The binder covered a mostly helical patch on a PadR family transcriptional regulator from Bacillota, reaching onto nearby strands and loops. This surface offered tyrosine rings, a methionine, flat spots over glycines and a rim of polar side chains.

Target sequence: MRDNVSSGALTETSLLILLSLFKELHGYGIKQLVEEKTQGRVILGMGTLYGAINNMEQKSWIKQSSKDGNRINYLITEAGKAQVLREEERLREVISLIEELKEDHYEKN

The starting design, a 65-residue minibinder: DEEEELEALLMKEYRKIGKDMFEEMLREREEDENYESYDDMRDAFIEDVAEELLEAYKKARKAKQ

Modelled complex:
Amino acid sequence: MRDNVSSGALTETSLLILLSLFKELHGYGIKQLVEEKTQGRVILGMGTLYGAINNMEQKSWIKQSSKDGNRINYLITEAGKAQVLREEERLREVISLIEELKEDHYEKN
Amino acid sequence: DEEEELEALLMKEYRKIGKDMFEEMLREREEDENYESYDDMRDAFIEDVAEELLEAYKKARKAKQ
């Protein structure tokens, strides 16, 4: 919830990491997927990534799902999925407002 | 074989780099803690850094072909 205090919005980074973990991934895999899906716009440093992982574990939004040697795989929890759905709804409302206000200015031939 | 032995040696060296990076990350944080234990994450961080470095090496080697 209070990842963003007043609005309840997730940061883009938090949303992207949560989305990447609808399937099991280890940290480097998360970095690769986010970079790929954003076509290089978002490149996560390992320190930033692990700080976010730590924060999301503390919030129970993700969990360690398996371990393979020193590699830890993570997976989104039901609480994390709820946060993604809440953010999706917020974004749809914002998009609707943008479309409404732009249409007031785009009535032309 | 020799390629597998080389990669194992590279991973060993890359984990040393990952360890240095992990320690630097900890130094950049303030002394106020109450973050979850980073001990659980240390080995995973080190392994992920090493994996990234090995993949970069493999890409550089193949780009010369």

Each candidate was made by mutating the best design so far, called the parent. All structures and binding effects here are computed estimates that only experiments could confirm.

## Candidate 1: D48P

Asp48, in the binder's second helix, hydrogen-bonded to the target's Gly27 and Tyr28 backbone and to Tyr50, and also touched Met46. With D48P, predicted binding got much worse. No reliable bound arrangement emerged, plausibly because proline cannot supply those bonds and tends to distort helices.

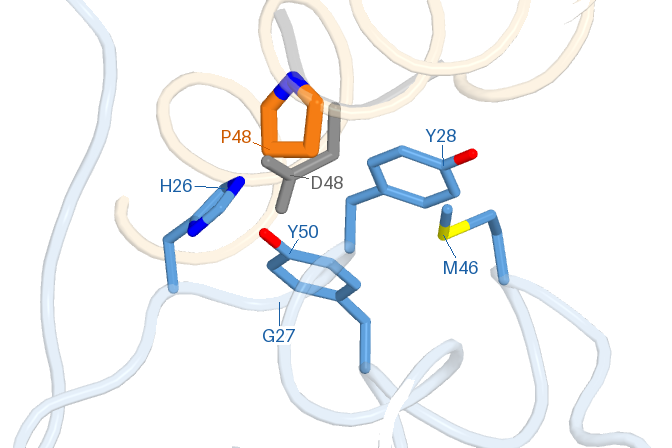
D48P overlaid on the parent's pose, with the old side chain gray, the new one orange, and target residues including Gly27, Tyr28 and Tyr50 blue. Each close-up shows one of several predicted models, with close polar atoms joined by dashes; the description keeps to bonds found in a majority of the models.

## Candidate 2: D48I

Isoleucine replaced the same hydrogen-bonding aspartate. Against the target, D48I made for a far worse predicted binder. Its placement was again uncertain, suggesting that losing the carboxylate mattered even without a proline.

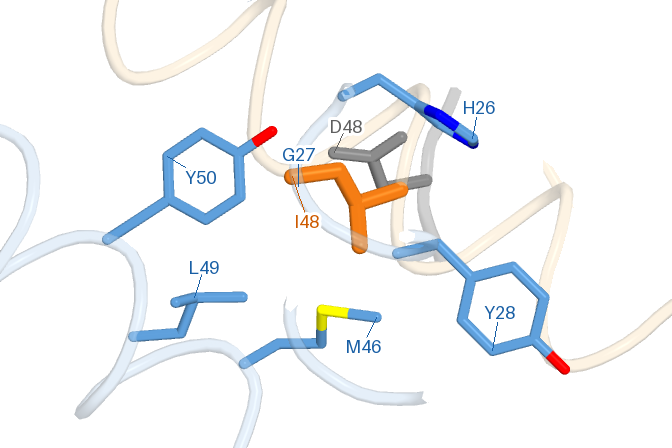
D48I overlaid on the parent's pose, near target Gly27, Tyr28 and Tyr50.

## Candidate 3: A44L

Binder Ala44, a turn earlier, rested against target Ile72 while its backbone hydrogen-bonded to target Tyr50. Judged against the parent, A44L conferred sharply diminished predicted binding. The binder found no convincing position, perhaps because leucine crowded a close approach.

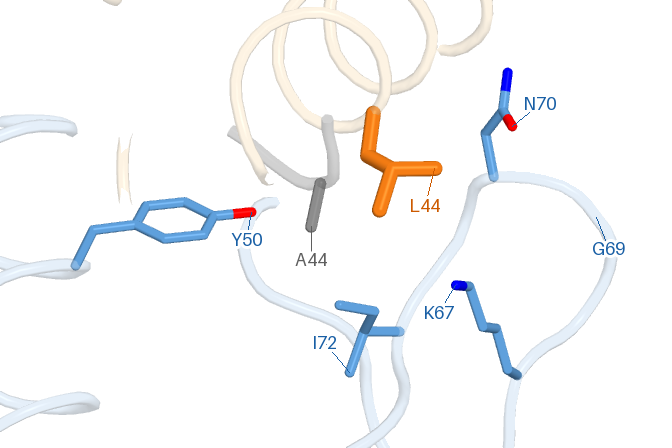
A44L beside target Tyr50, Asn70 and Ile72.

## Candidate 4: A44I+E52K

The same alanine changed along with binder Glu52, which touched target Tyr28 and Met46 and formed a salt bridge with Lys31. A44I+E52K was likely a major setback for modelled binding. No dependable pose resulted, and extra bulk, charge reversal beside a lysine, or both could have been responsible.

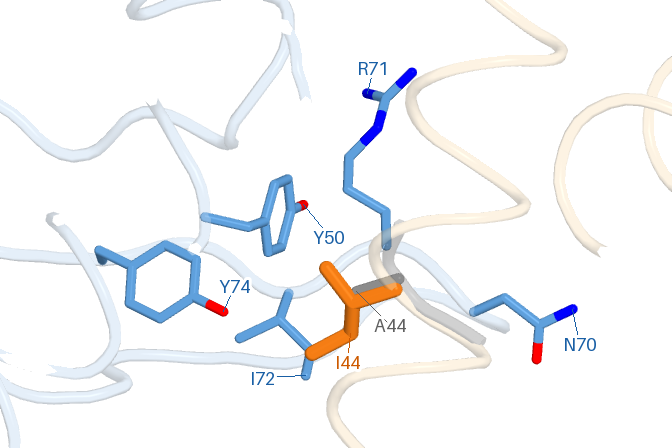
A44I overlaid on the parent's pose, near target Tyr50 and Ile72.

## Candidate 5: Y38T+E51L

In the binder's second helix, Tyr38 touched target Asn54, while Glu51 met target Tyr28, hydrogen-bonded to His26 and paired with Arg71. When it came to Y38T+E51L, predicted binding got worse. Thr38 made no lasting contact, and Leu51 only leaned on target Tyr28 and Arg71. The lost polar bonds may have outweighed a new salt bridge from binder Asp40 to target Lys67.

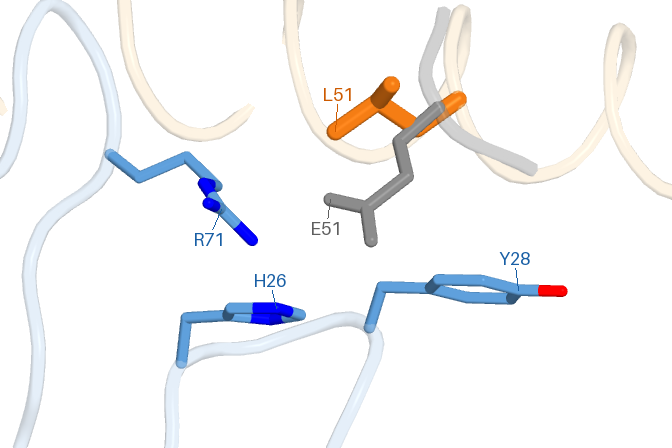
E51L beside target His26, Tyr28 and Arg71.

## Candidate 6: M25F

Met25, on the binder's first helix, lay against target Gly47. M25F made for a better predicted binder and became the parent. Phe25 covered target Gly47, Tyr50 and Gly51. Glycines leave a flat stretch on a helix, which probably suited the broad nonpolar ring.

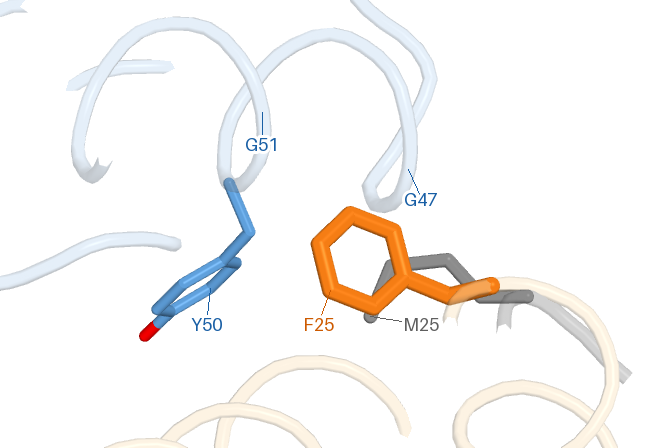
M25F beside target Gly47, Tyr50 and Gly51.

## Candidate 7: F25Y

This mutation added a hydroxyl to the ring covering those glycines. Compared with the parent, F25Y greatly diminished computed binding. Tyr25 kept the glycines but lost target Tyr50, which binder Ala44 now touched. A polar group may be costly to bury here, though the contacts hardly explain so large a drop.

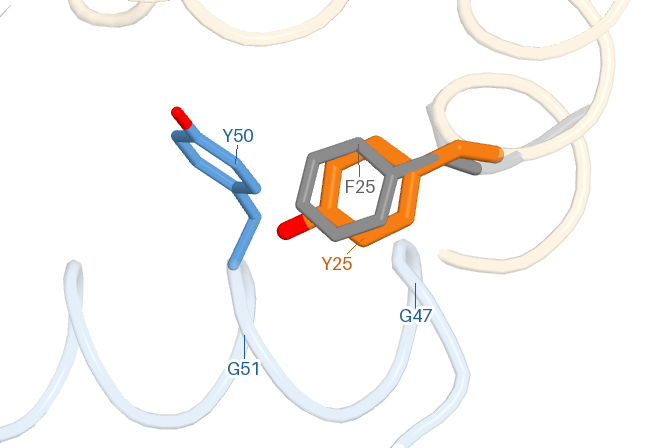
F25Y near target Gly47, Tyr50 and Gly51.

## Candidate 8: Y38L

In this parent, binder Tyr38 both touched and hydrogen-bonded to target Asn54. Y38L was predicted to be roughly a wash, and the parent stayed. Leu38 had no persistent partner, while binder Ala44 and Glu51 added contacts with target Tyr50 and His26, respectively. The tyrosine's contribution seemed modest or replaceable.

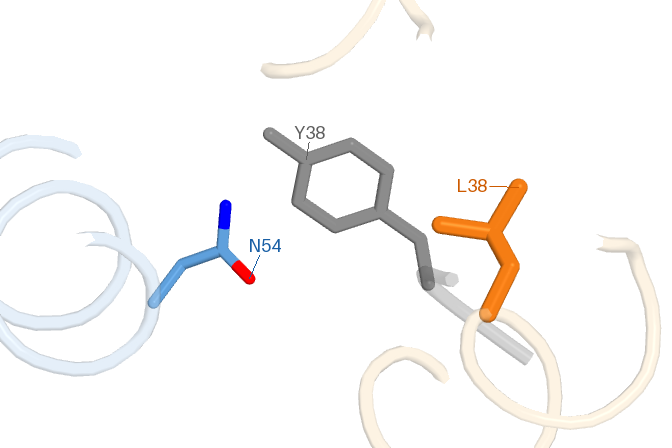
Y38L beside target Asn54.

## Candidate 9: D48L

Binder Asp48 still bonded to target Gly27, Tyr28 and Tyr50. With D48L, modelled binding got much worse, and the complex could not be placed with confidence. Leucine resembles aspartate in shape, so the missing polar chemistry was the likely cause.

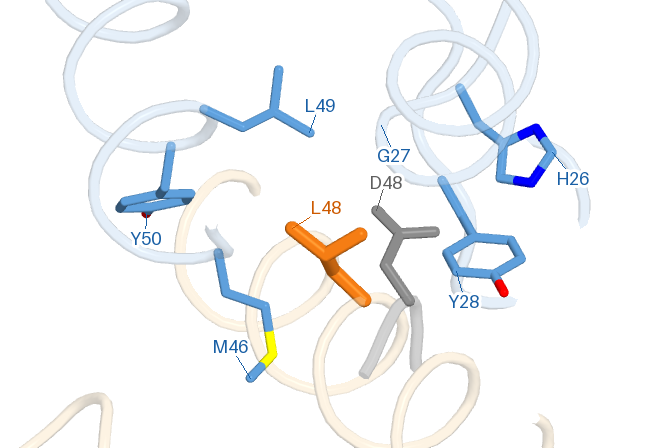
D48L beside target Gly27, Tyr28 and Tyr50.

## Candidate 10: F45H+E51I

Binder Phe45, midway along the second helix, pressed against target Met46 and Tyr50, while binder Glu51 engaged target His26, Tyr28 and Arg71. F45H+E51I made for a far worse predicted binder. His45 kept only Tyr50, and Ile51 only Tyr28. Reduced nonpolar packing and lost polar bonds could each have hurt, despite new hydrogen bonds to target Asn54 and Gln58.

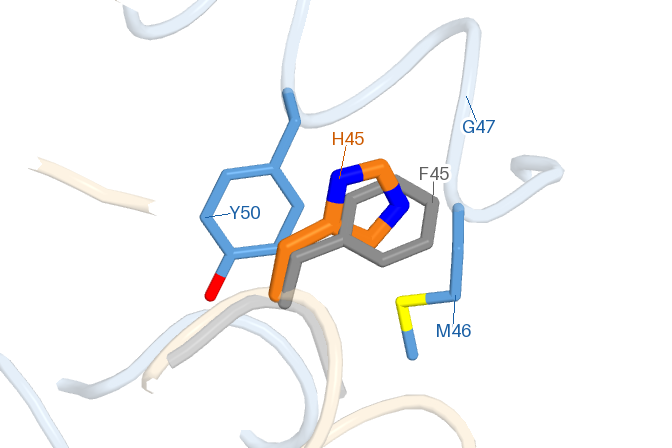
F45H beside target Met46, Gly47 and Tyr50.

## Candidate 11: D48Y+E51M

These mutations replaced the binder's acids that bonded to the target's His26 to Tyr28 stretch, Tyr50 and Arg71. Judged against the parent, D48Y+E51M conferred much weaker predicted binding. No trustworthy pose remained, consistent with the earlier Asp48 substitutions, although either mutation could have contributed.

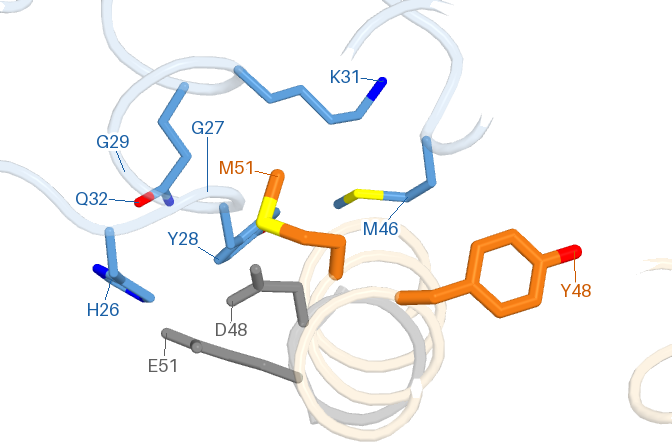
D48Y+E51M overlaid on the parent's pose, near target His26, Gly27 and Tyr28.

## Candidate 12: M41H+E55Q

On the binder's second helix, Met41 touched target Tyr50 and Asn54, and Glu55 touched target Tyr28. M41H+E55Q was a predicted improvement, and both mutations were carried forward. His41 kept the methionine's partners and added hydrogen bonds to target Glu57 and Tyr74, while Gln55 stayed on Tyr28. Binder Arg29, Ser37 and Ala44 also gained contacts. Histidine's polar ring is an appealing explanation, but neither mutation was tested alone.

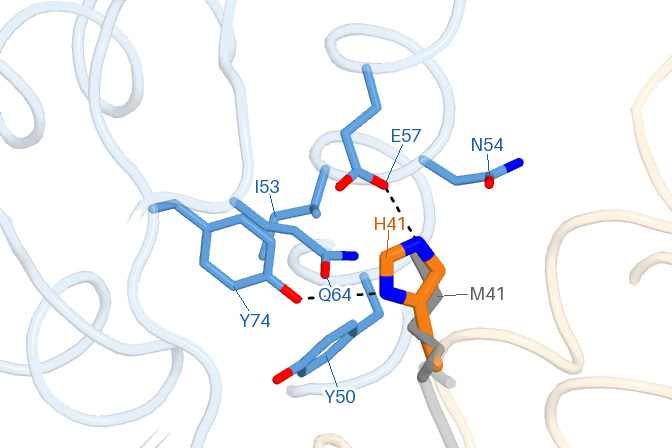
M41H beside target Tyr50, Asn54, Glu57 and Tyr74.

## Candidate 13: A44L

Binder Ala44 now nestled against target Tyr50 and Ile72. When it came to A44L in this parent, predicted binding got worse. Leu44 kept both partners, but neighboring contacts slipped, including binder Asp48's hydrogen bond to target Gly27. The added bulk probably nudged the helix out of position.

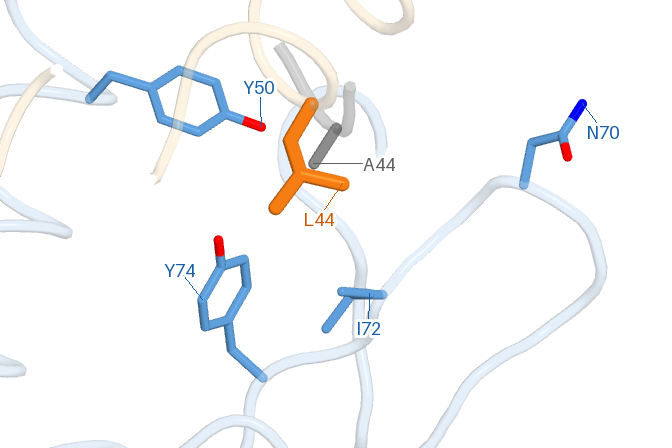
A44L near target Tyr50, Ile72 and Tyr74.

## Candidate 14: E3Q+R29N

In the binder's first helix, Glu3 had no regular target contact, while Arg29 touched target Gly47 and hydrogen-bonded to its backbone. E3Q+R29N made for an essentially unchanged predicted binder and was not kept. Neither new residue held on to the target, suggesting that the arginine's bond was dispensable.

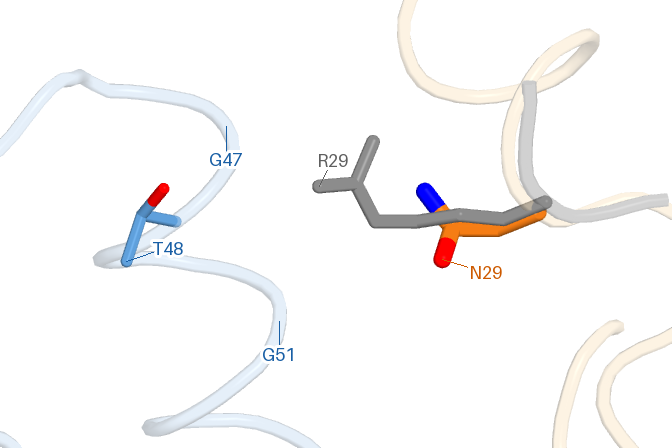
R29N beside target Gly47, Thr48 and Gly51.

## Candidate 15: N34M+D48V

Asn34, in the binder's loop, touched target Gln58, and binder Asp48 made its usual hydrogen bonds. Relative to the parent, N34M+D48V diminished computed binding. Met34 additionally reached target Asn55. Val48 preserved the aspartate's packing without its bonds, and binder Glu52 lost packing against target Lys31 and Met46. The missing bonds were a likely cause, though the paired mutation leaves doubt.

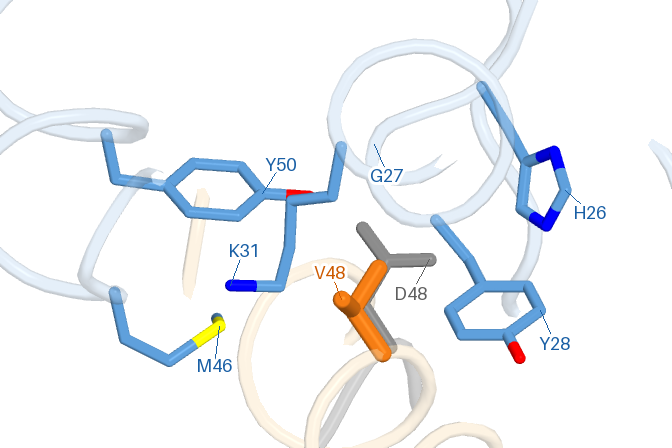
D48V beside target Gly27, Tyr28, Met46 and Tyr50.

## Candidate 16: Y38H+E47Q

Binder Tyr38 rested on target Asn54, and binder Glu47, farther along the helix, on the target's loop residue Asn70. Y38H+E47Q was likely a setback for modelled binding. His38 only grazed Asn54, while Gln47 kept its contact. Binder Arg29 lost packing against target Gly47, as did binder Ala44 and Asp48 against target Tyr50, hinting at a shift whose cause was unclear.

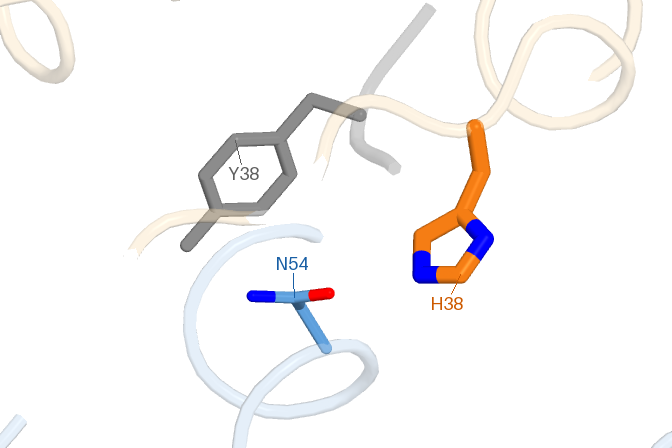
Y38H near target Asn54, with the parent overlaid on the new pose.

## Candidate 17: F25H+E51Y

Binder Phe25 covered target Gly47, Tyr50 and Gly51, and binder Glu51 engaged target His26, Tyr28 and Arg71. Judged against the parent, F25H+E51Y conferred weaker predicted binding. His25 lost target Gly51, and Tyr51 kept only target Tyr28. The smaller, more polar ring at 25 and the missing charge at 51 may both have mattered.

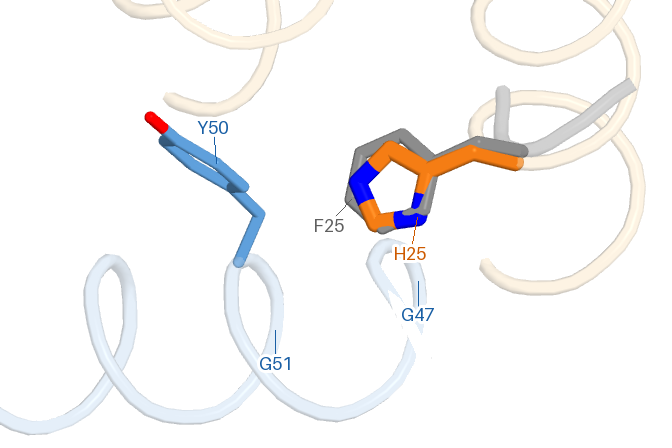
F25H beside target Gly47, Tyr50 and Gly51.

## What this target wants

The best design was candidate 12, carrying M25F+M41H+E55Q. It was predicted to bind far better than the start, with a confidently modelled interface.

Its sequence: DEEEELEALLMKEYRKIGKDMFEEFLREREEDENYESYDDHRDAFIEDVAEELLQAYKKARKAKQ

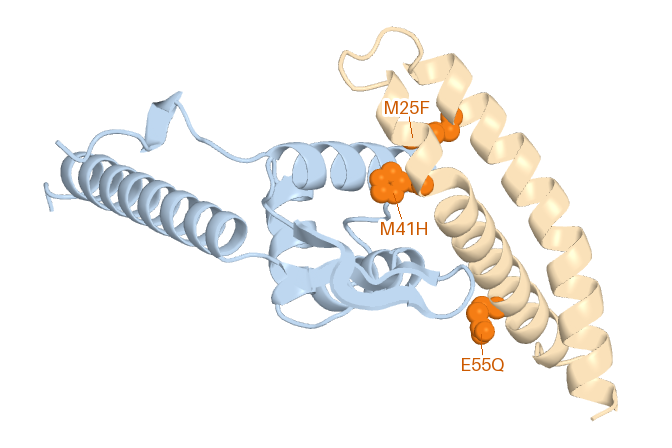
The whole final complex, with the target pale blue, the binder pale orange and side chains that differ from the start as orange spheres.

The predictions favored an interface carried by the binder's second helix, with Asp48 bonding to the target's Gly27 and Tyr28 backbone and to Tyr50. Every candidate that replaced this aspartate fared worse. They also favored a small alanine at binder position 44 and, on the first helix, a nonpolar phenylalanine at 25 over the target's glycines.

Paired mutations gave more tentative support to binder His41 facing target Glu57 and Tyr74, binder Phe45 against target Met46 and Tyr50, and binder Glu51 and Glu52 opposite target Arg71 and Lys31. Binder positions 3 and 29 appeared more forgiving, and 38 tolerated leucine. On this computed evidence, the things to avoid are bulk at 44, polar rings at 25, and greasy side chains in place of the acids at 48 and 51.